The target is bacterial peptide deformylase: MAEHDEHETETDEQEAPRLDPERAARRAAAMRMVRQWGDPVLKSRAMPVTRFDDDLRQQVEGMGAIMDDAFGIGLAATQLGKLNRVLVYRVEQDSPVIALVNPELEWSGEERESAEEGCLSLQGVLVEVERPVNVRVRAQDETGAPVTVEASGLEARVIQHEMDHLDGVLILDRTSRGERKQAIRALREQAAADEAA

The starting nanobody, numbered sequentially rather than by an antibody scheme: QVQLVESGGALVQPGGSLRLSCAASGFTFINTFTRWYRQAPGKEREWVAGIFSLSGSTSYEDSVKGRFTISRDDARNTVYLQMNSLKPEDTAVYYCAKADLLGNFKGKTYWGQGTQVTVSS

In silico complex, binder last:
Amino acid sequence: MAEHDEHETETDEQEAPRLDPERAARRAAAMRMVRQWGDPVLKSRAMPVTRFDDDLRQQVEGMGAIMDDAFGIGLAATQLGKLNRVLVYRVEQDSPVIALVNPELEWSGEERESAEEGCLSLQGVLVEVERPVNVRVRAQDETGAPVTVEASGLEARVIQHEMDHLDGVLILDRTSRGERKQAIRALREQAAADEAA
Amino acid sequence: QVQLVESGGALVQPGGSLRLSCAASGFTFINTFTRWYRQAPGKEREWVAGIFSLSGSTSYEDSVKGRFTISRDDARNTVYLQMNSLKPEDTAVYYCAKADLLGNFKGKTYWGQGTQVTVSS
Repeated sequence: MAEHDEHETETDEQEAPRLDPERAARRAAAMRMVRQWGDPVLKSRAMPVTRFDDDLRQQVEGMGAIMDDAFGIGLAATQLGKLNRVLVYRVEQDSPVIALVNPELEWSGEERESAEEGCLSLQGVLVEVERPVNVRVRAQDETGAPVTVEASGLEARVIQHEMDHLDGVLILDRTSRGERKQAIRALREQAAADEAA
Repeated sequence: QVQLVESGGALVQPGGSLRLSCAASGFTFINTFTRWYRQAPGKEREWVAGIFSLSGSTSYEDSVKGRFTISRDDARNTVYLQMNSLKPEDTAVYYCAKADLLGNFKGKTYWGQGTQVTVSS
């Protein structure tokens, strides 16, 4: 009667990869705030931020919380129905949320890479999107101080994805015609199923 | 350490049914996307069905809609493919692939070794 080896289990009491009910409720609440495919706001262009006040800082804090609760690593204000040029992201789990206000692409490299992207506003969709691997983005933080981000790989991809949202551009607009057609079909079928329930 | 093991492949007659299983071990990610693929000899691997862990959303390749159903059992960390009304054209090695989702972006993908399905009289 050999005892099971205990060396690997001391720090994690939850062996099943499932979401506990409290965390699932937080995700559901966050996702109710996220505008979904079919909402015309997702095709709208966001306007520059001109006042760097406490309302803006509260917006940024709220966007970060919604992004985290929804299991996202990027979120644009457009996705919450706010048409100002604000995005938040976090690609490293242990780092603070980064906010970019009035972001502009200053430079992009020649190297491009295709990878699958989904979107919190397009549940059930993953499509191939080709993007520059390296970018330099000029922006402001939530206090109005200038920031420059030189990003590569996943960080670059996330920033470009969220900047597209501020211009009313979805991954459906960046993928192949075939993938877009199949993705839209899936979104329509999901919407029909949700309405019938 | 992460391992996906497919099972349930067998020889079955046309019109028959099989249930394939994809059991995950060492896989700790909560936000995932699991897909079934198949590959017949001399052909390219093709997507069959997929399921998202958080939303539960499912999707199917057109030729299997209405015949195949993807589902999951979170207590056993297992994804199933129920295959009904099997046709000789469904003969293939079936692979499951499970991807960690980094928010709304796909991360690393893990593959099983495959399980053989043969539909013939």

Every structure and effect on binding here is a computed estimate, not a measured result.

Problem: Up, down or flat: where does predicted binding go with the binder edits F52→D + N104→G?

Solution: Down, by a lot. In the starting binder, F52 in CDR2 rests against target G124, while N104 in CDR3 contacts target C119 and forms a backbone hydrogen bond with target G118. The mutant cannot be placed reliably on the target, so its contacts are unknown and neither edit can be singled out. The starting design remains the parent sequence.

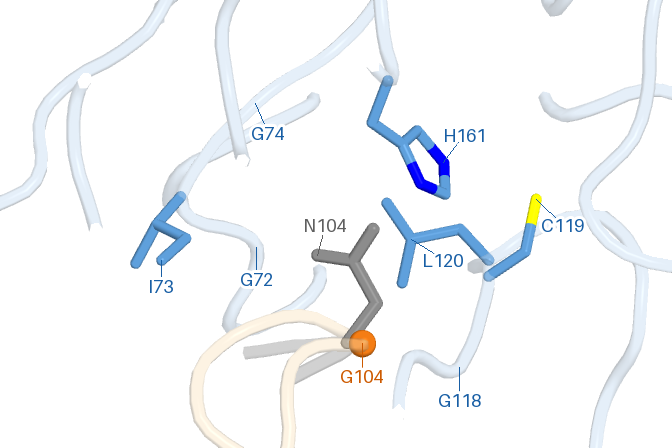
Binder N104→G near target G118, C119 and L120, with the old side chain gray, the new one orange and target residues blue. The close-ups each come from a single predicted structure, whose polar contacts are dashed; a bond that most other predictions lack is treated as absent in the text.

Problem: How does the I30→Q + N104→Y mutant fare compared with the parent sequence?

Solution: It is predicted to fare about equally. Binder I30 in CDR1 lies against target P17, R18 and L19, whereas glutamine only grazes target R18 and F71. Binder Y104 keeps the backbone bond, contacts target G118, C119 and L120, and adds a hydrogen bond to target R27. A gain at one site may offset a loss at the other. Neither edit is kept.

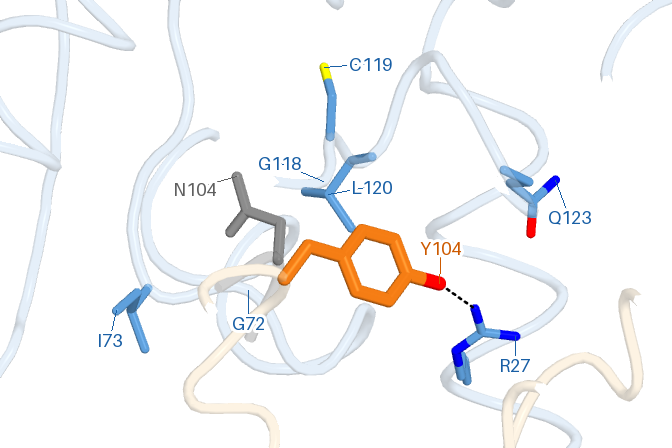
Binder N104→Y with target R27, G118, C119 and L120.

Problem: Does F52→E + L54→F + S57→I improve complementarity at the interface?

Solution: Yes, predicted binding improves. Binder E52 stays against target G124 and adds a hydrogen bond to its backbone. Binder F54 reaches target L19 as well as R27 and F71. Where serine made only glancing contact, the larger I57 settles against target Q123, G124 and Q190. Binder F33 also gains contact with target G124. CDR2 seems to fit more closely, though the credit cannot be divided. All three edits enter the parent sequence.

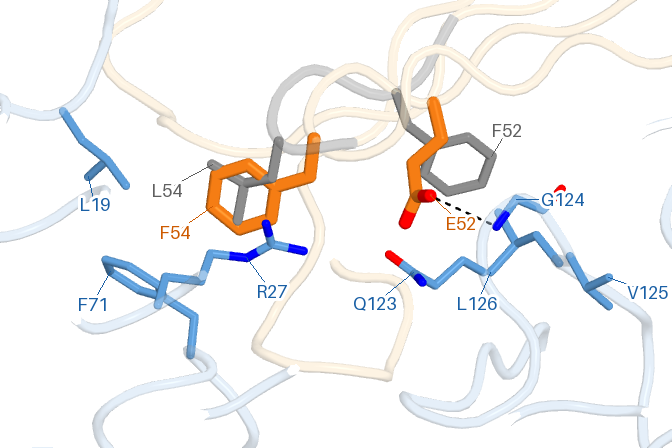
Binder L54→F + F52→E with target L19, R27, F71 and G124.

Problem: Would you expect E52→L to loosen this binder's hold on the target?

Solution: Yes, the modelled hold loosens greatly, and no dependable binding arrangement emerges. Leucine's side chain cannot make glutamate's hydrogen bond to the backbone of target G124. That probably contributes, but the starting phenylalanine managed without the bond, so shape may matter too. E52 stays.

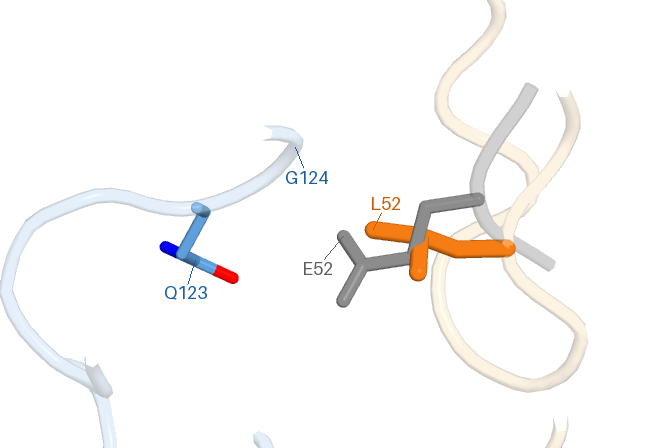
Binder E52→L beside target Q123 and G124.

Problem: Does predicted binding go up, go down or stay flat with F54→L + K106→A?

Solution: Up. Back as leucine, binder position 54 keeps target R27 and F71 but lets go of target L19. Binder A106, like the lysine before it, contacts target E116 and L126 and bonds to E116 backbone to backbone, which needs no long side chain. Elsewhere, binder D62 meets target R185 and binder L102 meets target I73, while binder R76 and N77 lose polar links to target E13 and Q14. These mixed changes do not clearly explain the gain. Both edits are carried forward.

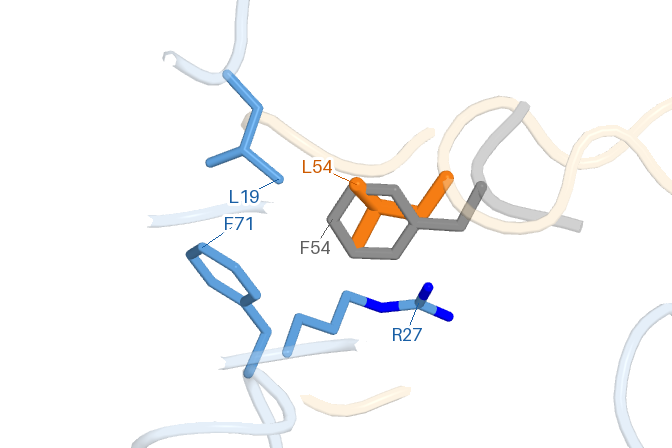
Binder F54→L with target L19, R27 and F71.

Problem: How does I30→S + F33→Y fare against the target?

Solution: Far worse than the parent sequence, by prediction. Binder I30 nestles among target P17, R18, L19 and F71, but the small, polar serine only brushes P17. Binder F33 spans target G124, V125 and L126, of which tyrosine retains just L126. Binder E52 also slips off target G124. Lost nonpolar contact is a plausible cause, at either position or both. The edits are dropped.

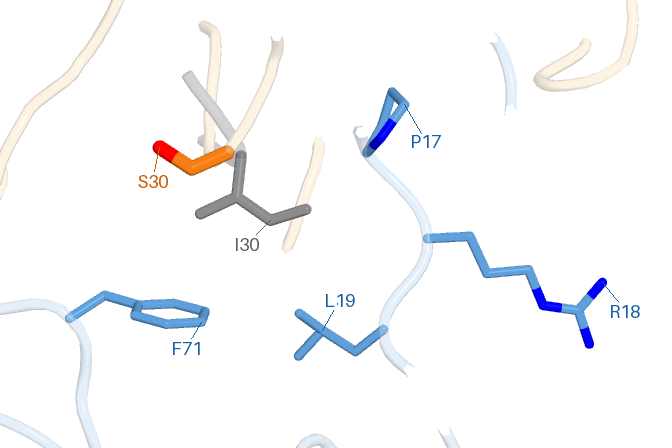
Binder I30→S with target P17, R18, L19 and F71.

Problem: Does G103→V + A106→Y make a better fit with the target?

Solution: No, predicted binding worsens sharply. Binder V103 skims target F71, G72 and I73 just as glycine does. Binder Y106 keeps the backbone bond to target E116 but loses alanine's snug contact with that residue and target L126. Binder I30, L54 and L102 lose contacts too, suggesting that the added bulk in CDR3 shifts how the binder sits. The parent sequence stands.

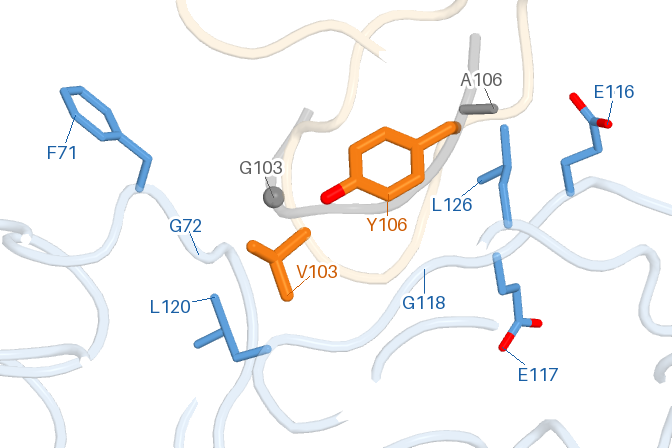
Binder A106→Y + G103→V with target F71, G72, E116 and L126.

Problem: Would you expect F27→I + I30→V + S55→A to loosen the binder's hold?

Solution: Yes, it is predicted to loosen a great deal. Binder I27 sits more firmly on target P17 than phenylalanine does, but the shortened V30 keeps only P17, giving up target R18, L19 and F71. Binder position 55 makes faint contact as either serine or alanine. The loss at position 30 is a likely contributor, though it is not tested alone. None of the edits is kept.

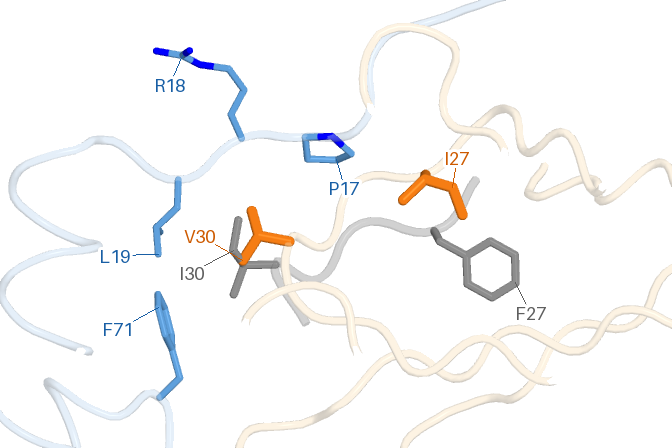
Binder I30→V + F27→I with target P17, R18, L19 and F71.

Problem: Answer with up, down or flat: how does N104→G alone affect predicted binding?

Solution: Down. Glycine preserves the backbone hydrogen bond to target G118 but lacks the side chain that asparagine lays against target G118, C119 and L120. Next door, binder F105 loses contact with target L154. The site appears to reward a side chain as well as a backbone bond, which also fits the earlier tolerance of tyrosine. N104 stays.

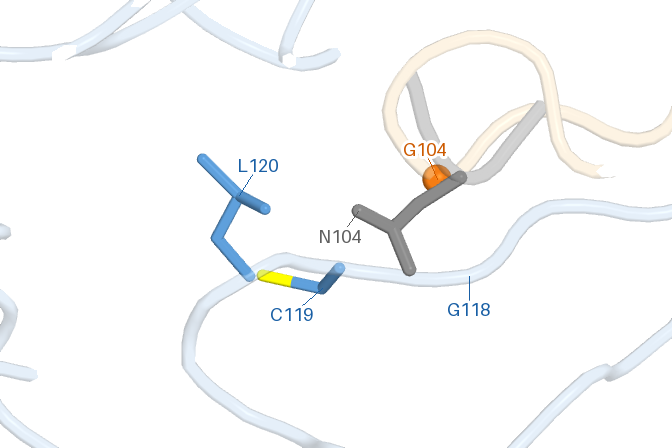
Binder N104→G with target G118, C119 and L120.

Problem: How does the F33→R mutant compare with the parent sequence?

Solution: It fares much worse in the prediction. Arginine gains a salt bridge to target E116 and still contacts target L126, but gives up the phenyl ring's contact with target G124 and V125. Binder E52, D62 and K65 lose close contacts as well. The new charge pair seemingly cannot replace a nonpolar ring on this largely nonpolar stretch. F33 stays.

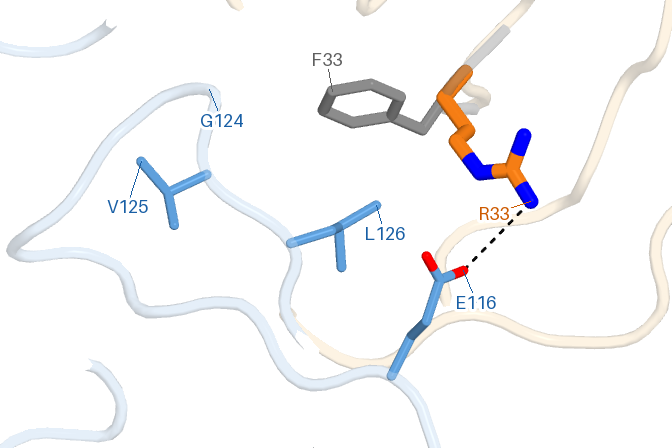
Binder F33→R with target E116, G124, V125 and L126.

Problem: Does G107→I improve complementarity with the target?

Solution: Yes, computed binding improves. Binder G107 has no consistent contact with the target, and isoleucine only just reaches target L154. Binder T28 gains contact with target P17, while binder A106 loses target L126. Such small changes hardly account for the result; perhaps replacing a flexible glycine steadies CDR3. I107 joins the parent sequence.

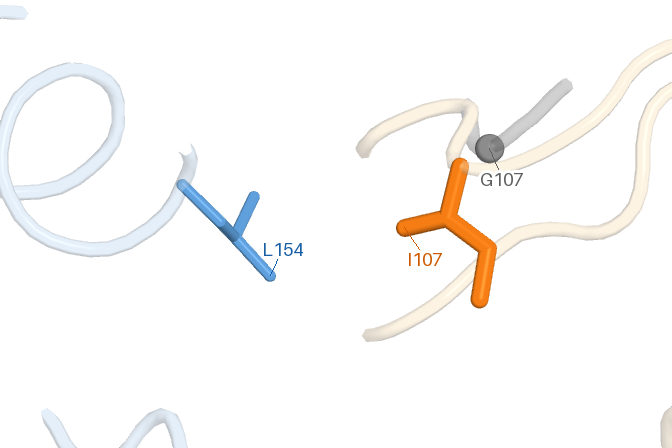
Binder G107→I near target L154.

Problem: Would you expect T109→R to loosen the binder's grip?

Solution: No, the predicted grip is essentially unchanged. Binder T109 only grazes target E116, whereas arginine forms salt bridges with target E116 and E128. Their benefit may be cancelled by the cost of drawing charged groups out of water and restraining a long side chain. The parent sequence keeps T109.

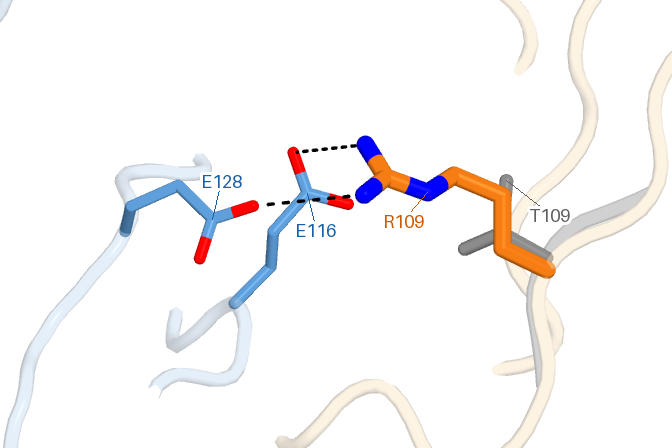
Binder T109→R with target E116 and E128.

Problem: Up, down or flat: what does I30→S + E52→Y + G103→Y do to predicted binding?

Solution: Down, steeply, with no trustworthy placement on the target. The edits remove the isoleucine that lies among target P17, R18, L19 and F71, remove the glutamate that bonds to target G124, and put a large ring where glycine skims target F71, G72 and I73. Any of these could hurt, and there are no reliable new contacts to tell them apart. All three are discarded.

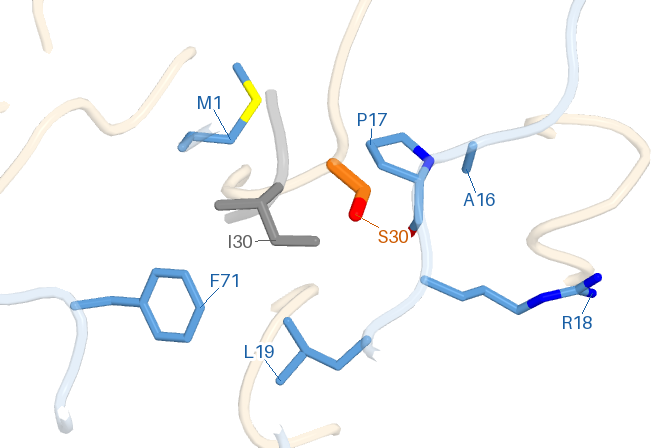
Binder I30→S, laid onto the pose of the parent sequence, with target P17, R18, L19 and F71.

Problem: Could you say briefly how G26→D + T28→I + L101→Y fares against the target?

Solution: It is predicted to fare worse than the parent sequence. Binder D26 loses glycine's light touch on target Q14, and binder I28 loses threonine's contact with target P17. Binder Y101 rests on target L126 as leucine does. Binder N77 also parts from target E15 and A16, so a poorer fit along the target's N-terminal loop may be responsible. The edits are not kept.

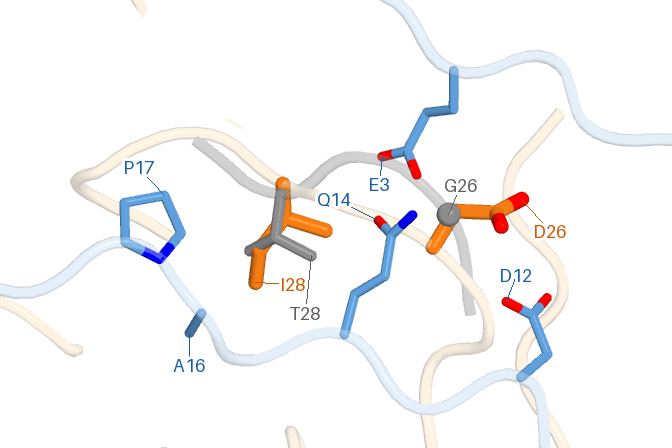
Binder T28→I + G26→D with target Q14, A16 and P17.

Problem: Does F33→I + S55→Q + A99→W improve the fit at the interface?

Solution: No, predicted binding worsens greatly, and the mutant finds no convincing position on the target. In the parent sequence, binder F33 covers target G124 and L126, binder S55 lies at the edge of target R27, Q123 and G124, and binder A99 just reaches target L126. Losing the ring or crowding this patch with larger side chains could each be to blame. The parent sequence is unchanged.

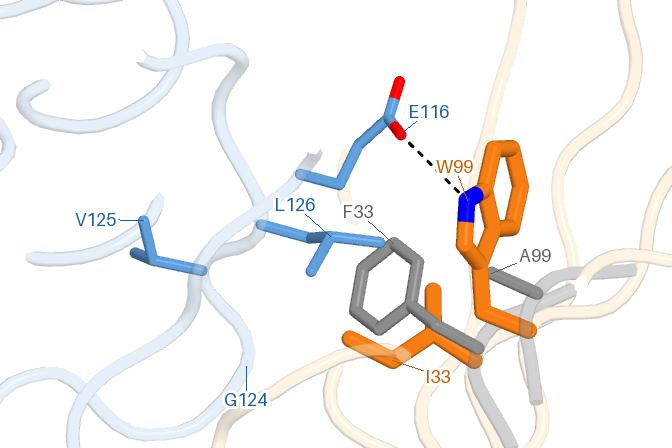
Binder F33→I + A99→W with target E116, G124, V125 and L126.

Problem: Would you expect F29→Y to loosen the hold on the target?

Solution: No, the modelled hold is about the same. Either ring makes only marginal contact with target P17, and the added hydroxyl appears to find no partner on the target. Binder F33 picks up target V125 without evident benefit. F29 stays.

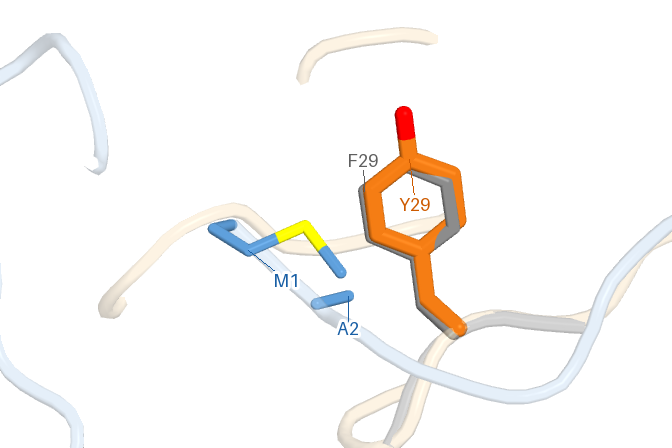
Binder F29→Y with target M1 and A2.

The best design of the series carries F52→E + S57→I + K106→A + G107→I and is predicted to bind far better than the start: QVQLVESGGALVQPGGSLRLSCAASGFTFINTFTRWYRQAPGKEREWVAGIESLSGITSYEDSVKGRFTISRDDARNTVYLQMNSLKPEDTAVYYCAKADLLGNFAIKTYWGQGTQVTVSS

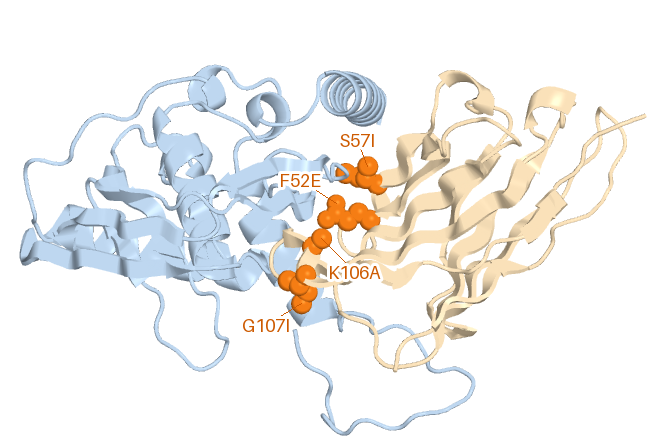
The whole final complex, with the target pale blue, the binder pale orange and side chains that differ from the start as orange spheres.

The predictions favor a binder that combines close nonpolar contact with hydrogen bonds to the target's backbone. In CDR1, that means isoleucine at 30 against target P17, R18, L19 and F71, and phenylalanine at 33 over target G124 and L126. In CDR2, they favor glutamate at 52 bonding to target G124, alongside hydrophobic residues at 54 and 57, although those two are never varied alone.

In CDR3, they favor a side chain such as asparagine at 104 to lie against target G118, C119 and L120, and isoleucine over glycine at 107. Alanine suffices at 106, where the backbone bonds to target E116. Binder F105 sits among target I73, E117, L154, R157, V158 and H161 and looks like an aromatic anchor, while binder R35, D62 and K65 form salt bridges with target E116, R185 and E189 respectively. No mutant tests these four binder positions.

The predictions disfavor arginine at binder position 33, leucine at 52 and glycine at 104, each on its own. Shorter side chains at 30 and bulky ones at 103 or an aromatic one at 106 also look risky, though that evidence comes only from combined edits. Extra salt bridges to target E116 bring no predicted gain in either mutant that adds one.